Student: Which surface of the target does this nanobody cover?

Tutor: The target is a DUF6794 domain-containing protein from Methylococcaceae. The nanobody covers its extended N-terminus and a neighbouring patch of helices and loops. All structures and binding changes here come from computation, with no laboratory measurement.

Student: Here are the sequences, numbered sequentially rather than by an antibody scheme.

Target: MKTQGLAPQLAGLQPPTTVSAAVEQLCLILSDADKLALAAKSEDQLVDYHLSLGLAIRNAWLYTPENQLLQDCGVRHPDDASAVIIHALWKNL

Starting binder: EVQLVESGGGLVQAGGSLRLSCAASGSNFSTSGVGWYRQAPGKQRVVVASISSGGSTGYSNSVKGRFTISRDNAKNTVYLQMNSLKPEDTAVYYCWLIGEHFHTYWGQGTQVTVSS

This is the structural model for those sequences.
């Protein structure tokens, strides 16, 4: 039995093209415990997810040229886009 | 200590049906996202279906309308009902579970072979 991050599970569904669709897919996949832990964070703590959830989001959805999801986030770089998506998820929880 | 055991695979003619089961142990199944992915020889794995702890479902375009994912939390089991099977559905099917700290787990897989 092996463990690994979320990216393969995220990449296998229909890739989201909007921030709201990305949030919906994350809510579908994440455990209740991880959603609860994220909901308990303050806004300035969301950066703590950059190398965990953020990395999975980037690897699954954001490293393609002319990326529609990246455009919907309104930023130029996948690092900033994953932060936009995590912030949106946090507000929705 | 999380263990996932798939069953229900086999050989079936195109147009036929199979139901896959995946029994989970050593986890908080009822609070976890679970689903199925498949991998055909020489191809990348692709996620087929997901179901949240609350019962919300998602499907890839290639199976939407033909496959149905469901869960039975009392039995710690996730199911994949596969109808209208096509040769393109031939693959090893693995269930997966998303636990705490973004950890993922998967089983050893069950072979599905769809003949024309």
């Amino acid at each position: 039995m092996k463990t690994q991050g979320l990216a393969p599970q995220l990449a296998g569904l229909q890739p989201p093209t909007t921030v709201s669709a990305a949030v919906e897919q994350l809510c579908l996949i994440l455990s209740d415990a991880d959603k609860l832990a994220l909901a308990a964070k303050s806004e300035d703590q969301l950066v703590d997810y950059h190398l965990s959830l953020g990395l999975a989001i980037r690897n699954a959805w954001l490293y393609t040229p002319e990326n529609q999801l990246l455009q919907d986030c309104g930023v130029r770089h996948p690092d900033d886009a994953s932060a936009v998506i995590i912030h949106a998820l946090w507000k929705n929880l | 200590e999380v263990q996932l055991v798939e069953s229900g695979g086999g050989l079936v003619q195109a147009g036929g049906s199979l139901r896959l089961s995946c029994a989970a142990s050593g986890s908080n199944f009822s609070t976890s996202g679970v689903g199925w992915y498949r991998q055909a020889p020489g191809k990348q794995r692709v996620v087929v279906a997901s179901i949240s702890s609350g019962g919300s479902t998602g499907y890839s375009n290639s199976v939407k309308g033909r496959f149905t994912i469901s869960r039975d939390n009392a039995k710690n089991t996730v199911y994949l009902q596969m109808n209208s099977l096509k040769p393109e559905d031939t693959a090893v099917y693995y269930c997966w579970l998303i636990g705490e700290h973004f950890h993922t787990y998967w089983g050893q897989g069950t072979q599905v072979t769809v003949s024309s």

With this binder as the reference, does G99->A/Y105->N retain less affinity?

Tutor: Yes, it is predicted to retain less. In the binder's CDR3, G99 hydrogen-bonds through its backbone to target S31, and Y105 rests against target M1. The variant has no reliable placement, so neither change can be singled out.

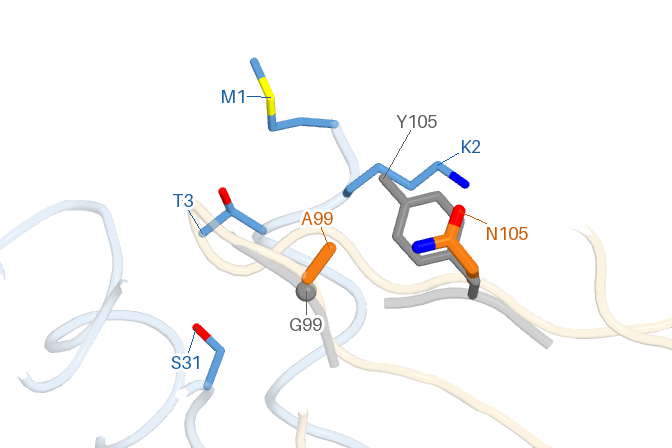
G99->A/Y105->N near target M1, K2, T3 and S31, with old side chains gray, new ones orange and target residues blue. These views use one predicted model apiece and draw its polar contacts as dashes; only those that persist from model to model count as bonds in the text.

Student: Does G58->L/T104->D favour or disfavour binding?

Tutor: It strongly disfavours predicted binding, leaving the pose uncertain. G58, in CDR2, only grazes target L13 and L28. T104, in CDR3, bonds to the target's Q4 backbone and touches L6 and Q9. A charge beside that leucine may be costly.

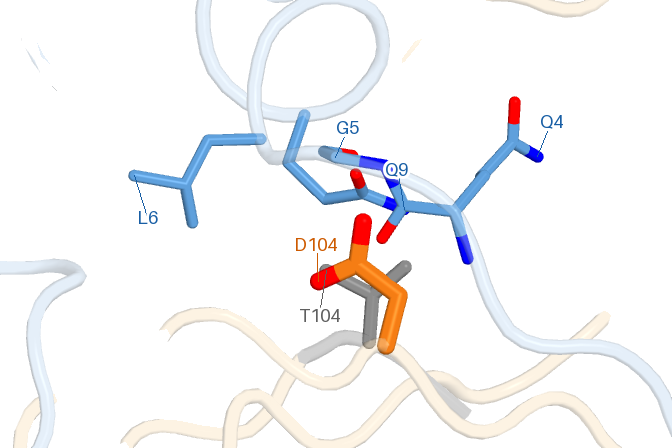
T104->D, overlaid on the earlier pose, with target Q4, G5, L6 and Q9.

Student: Quick check on H103->F/T104->L: gain, loss or wash?

Tutor: A predicted gain, and our new reference. H103 hardly reaches target Q4, whereas F103 lies along K2, T3 and Q4. L104 gives up threonine's bond to Q4 but pairs backbones with T3, as binder W106 now does with M1. Together, the changes seem to seat CDR3 against the target's N-terminal strand.

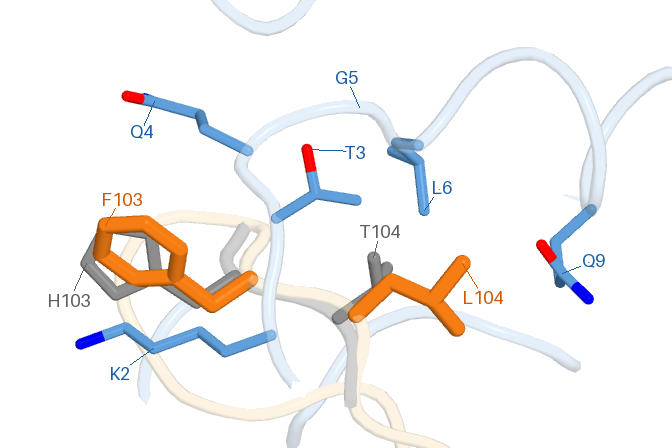
H103->F/T104->L with target K2 through L6 and Q9.

Student: Does T57->S/I98->S hold less affinity than that?

Tutor: Yes, less is expected. Binder position 57 skims target L28 either way. In CDR3, I98 contacts target L6 and I29, while serine instead bonds to the I29 backbone and touches S31. New hydrogen bonds apparently fail to repay the lost hydrophobic contact and the lost L104 pairing with T3.

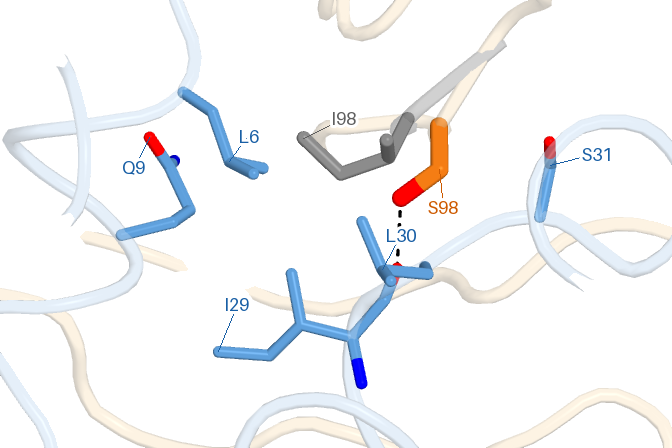
I98->S with target L6, Q9, I29, L30 and S31.

Student: How does G58->Y/I98->V affect binding?

Tutor: It favours binding in the prediction and becomes the reference. Y58 reaches where glycine cannot, covering target L13 and hydrogen-bonding to the Q14 backbone. V98 keeps the L6 and I29 contacts, and framework V47 gains a backbone bond with target G12. Tyrosine looks the likelier contributor, though it is not isolated.

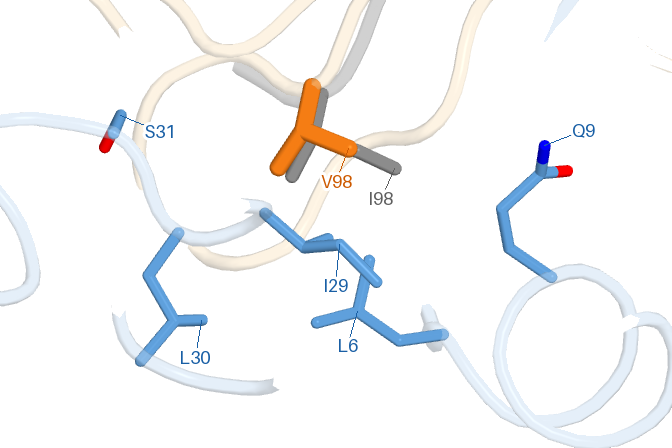
I98->V with target L6, Q9, I29, L30 and S31.

Student: Gain, loss or wash for S53->W/T57->R?

Tutor: A large predicted loss, with no dependable pose. Both sit in CDR2, where S53 hydrogen-bonds to target D32 and T57 brushes L28. Tryptophan replaces a small hydroxyl with a bulky ring, but arginine could also be responsible.

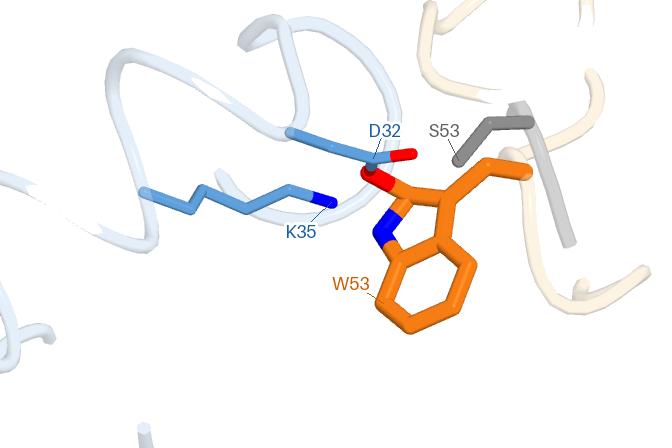
S53->W with target D32 and K35.

Student: Is affinity lower with Y105->R?

Tutor: Yes, far lower by prediction, and the binder cannot be placed with confidence. In the reference, Y105 lies against target K2. Arginine would swap a ring suited to lysine's hydrocarbon stem for a like charge, plausibly causing repulsion.

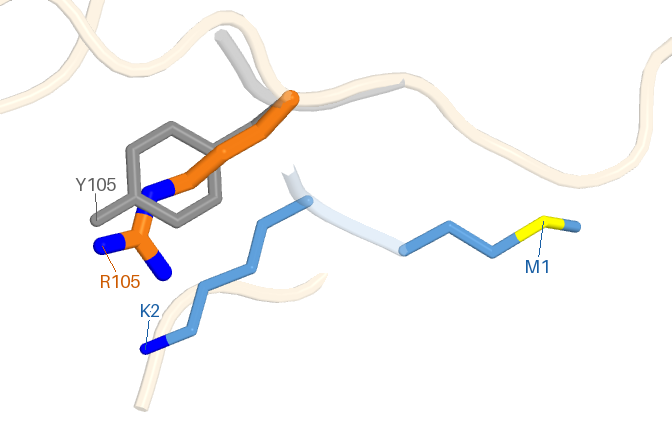
Y105->R, overlaid on the earlier pose, with target M1 and K2.

Student: Does Y58->F/Y105->W help or hinder?

Tutor: It greatly hinders modelled binding, and no clear pose emerges. F58 lacks the hydroxyl for bonding to target Q14, while W105 puts a larger ring by K2. Keeping both positions aromatic appears insufficient.

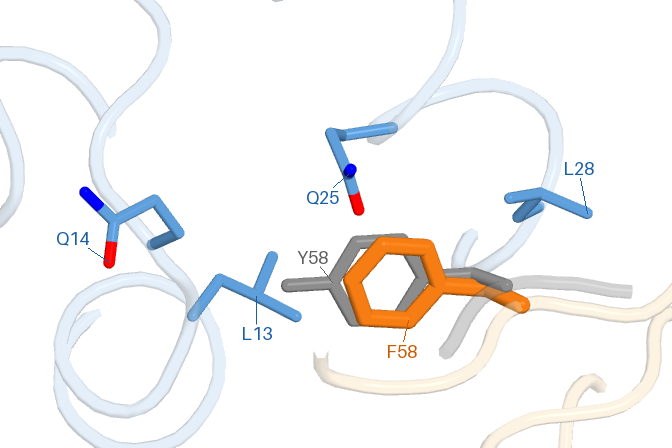
Y58->F with target L13, Q14, Q25 and L28.

Student: And V98->L/Y105->W: gain, loss or wash?

Tutor: A large computed loss, again without a trustworthy pose. Leucine reshapes the side chain meeting target L6 and I29. Sharing W105 with the previous variant casts suspicion on tryptophan, but does not clear leucine.

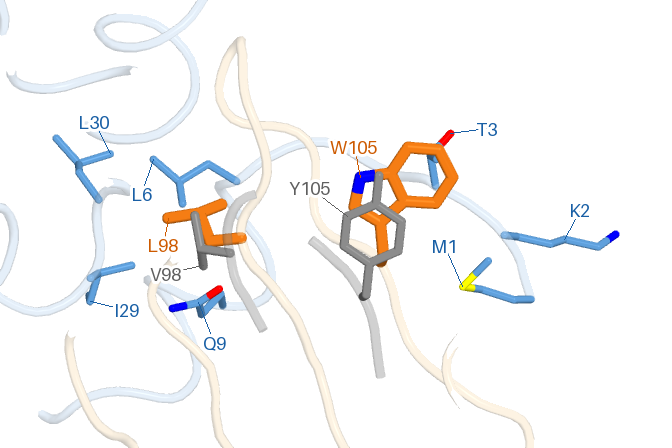
V98->L/Y105->W with target M1, K2, T3, L6, Q9, I29 and L30.

Student: Does S50->A leave less affinity?

Tutor: No, it is predicted to hold more, and becomes the reference. This CDR2 position has only marginal contact with target L28, before and after. However, binder Y58 now engages L28, and V98 reaches L30. Removing a hydroxyl may let these hydrophobic surfaces settle together.

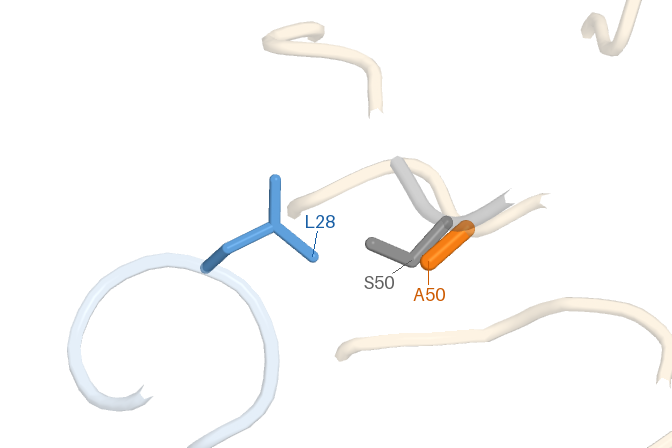
S50->A with target L28.

Student: Is F102->I favourable or unfavourable?

Tutor: Strongly unfavourable for predicted binding. F102, in CDR3, nestles among target L6, L30, D34, Y49, S52 and L53. Isoleucine keeps the backbone bonds to G5 and D34, but of those six packs against only L6 and L53. Binder V98 also loses L30.

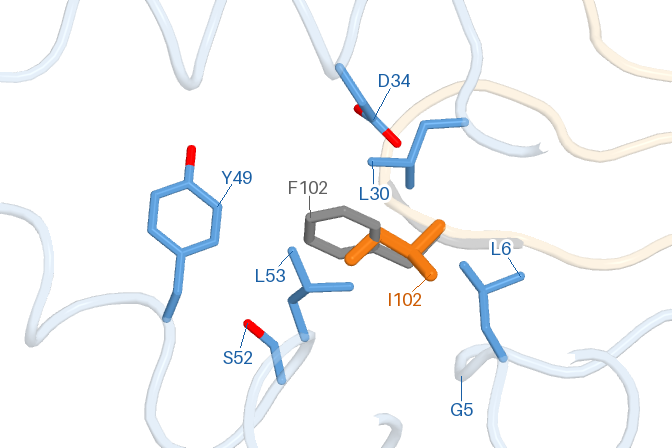
F102->I with target G5, L6, L30, D34, Y49, S52 and L53.

Student: Where does F102->L land?

Tutor: At a predicted loss, milder than isoleucine's. Leucine retains target L6, D34, S52 and L53 but misses L30 and Y49, and V98 again loses L30. The pocket seems to need the ring's reach.

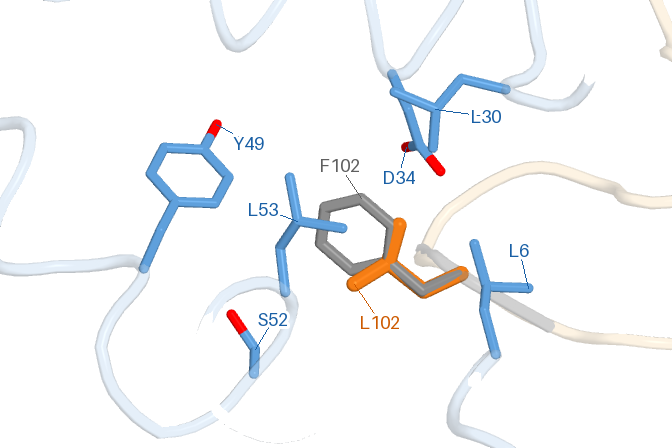
F102->L with target L6, L30, D34, Y49, S52 and L53.

Student: Does G99->S/H101->K retain less affinity?

Tutor: Yes, much less is expected, and its placement is unresolved. Both CDR3 residues bond through their backbones, G99 to target S31 and H101 to Q4 and D34. New side chains might disturb the loop shape those bonds require.

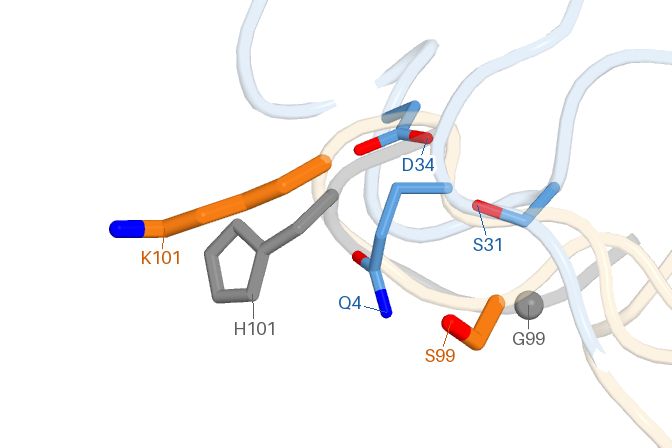
G99->S/H101->K with target Q4, S31 and D34.

Student: What does S52->A/L104->I do to binding?

Tutor: It sharply disfavours it in the model. Binder position 52 keeps its contact with target L28, but I104 trades T3 and Q9 for L6. Backbone bonds to target M1, T3, Q4 and G5 all disappear, suggesting that isoleucine dislodges CDR3 from the strand.

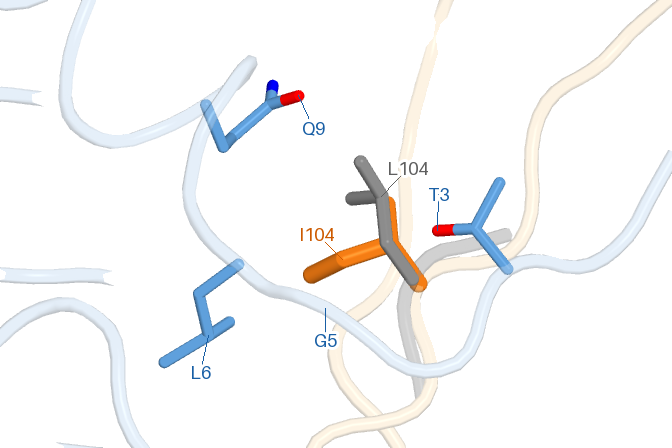
L104->I with target T3, G5, L6 and Q9.

Student: Quick check on Y58->Q?

Tutor: A large predicted loss. Glutamine still touches target L13 and L28 but drops the bond to Q14. In the framework, R45 loses target P8 and Q9, and V47 loses its G12 bond. The rigid tyrosine may brace this whole edge.

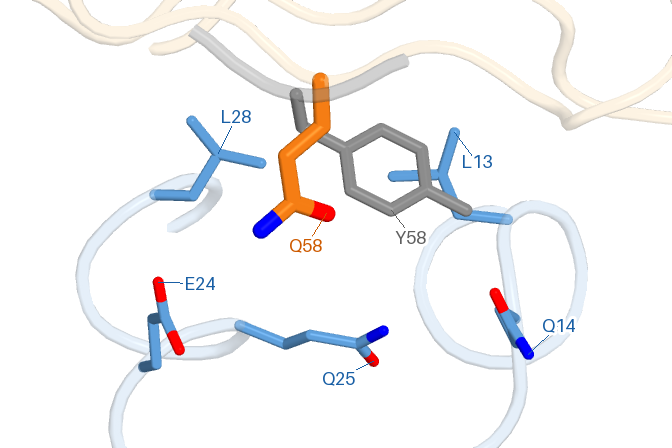
Y58->Q with target L13, Q14, E24, Q25 and L28.

Student: Is F102->E weaker than the reference?

Tutor: Yes, predicted binding is far weaker, with no credible pose. Glutamate would replace the ring with a negative charge amid target leucines and beside D34, probably a poor match for both.

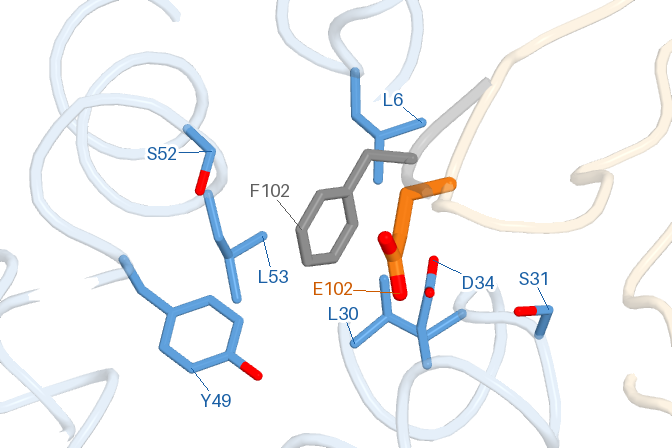
F102->E, overlaid on the earlier pose, with target L6, L30, S31, D34, Y49, S52 and L53.

Student: Does T57->F/G99->Y favour binding or disfavour it?

Tutor: It is predicted to disfavour it. F57, like threonine, merely skims target L28. Y99 loses glycine's backbone bond to S31, and binder E100 loses target A33. Neither ring finds substantial contact in return.

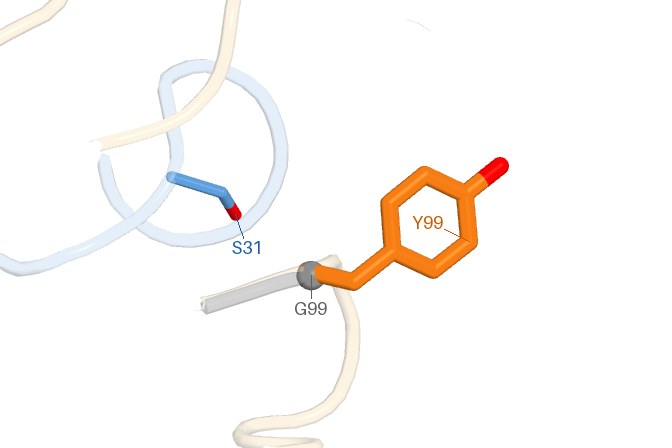
G99->Y with target S31.

Student: So which design is best overall?

Tutor: The reference carrying S50->A/G58->Y/I98->V/H103->F/T104->L. It has a confidently modelled interface and is predicted to bind far better than the start.

Final binder: EVQLVESGGGLVQAGGSLRLSCAASGSNFSTSGVGWYRQAPGKQRVVVAAISSGGSTYYSNSVKGRFTISRDNAKNTVYLQMNSLKPEDTAVYYCWLVGEHFFLYWGQGTQVTVSS

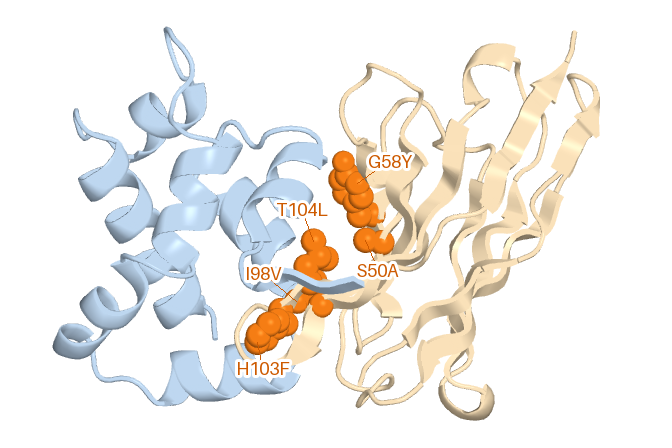
The final complex, with the target pale blue, the binder pale orange and side chains differing from the start as orange spheres.

Student: What does this target want from a binder?

Tutor: The predictions favour a CDR3 that follows the target's N-terminal strand, with F103, L104, Y105 and W106, and puts an aromatic ring at 102 into the pocket lined by target L6, L30, Y49 and L53. They also favour a compact hydrophobic residue at binder position 98, alanine at 50, and tyrosine at 58 to cover target L13 and L28 while bonding to Q14.

They argue against aliphatic or acidic replacements at binder position 102, glutamine at 58 and arginine at 105. On weaker evidence, from paired changes, they favour keeping binder S53, G99 and H101, and avoiding serine at 98, aspartate or isoleucine at 104, and tryptophan at 105.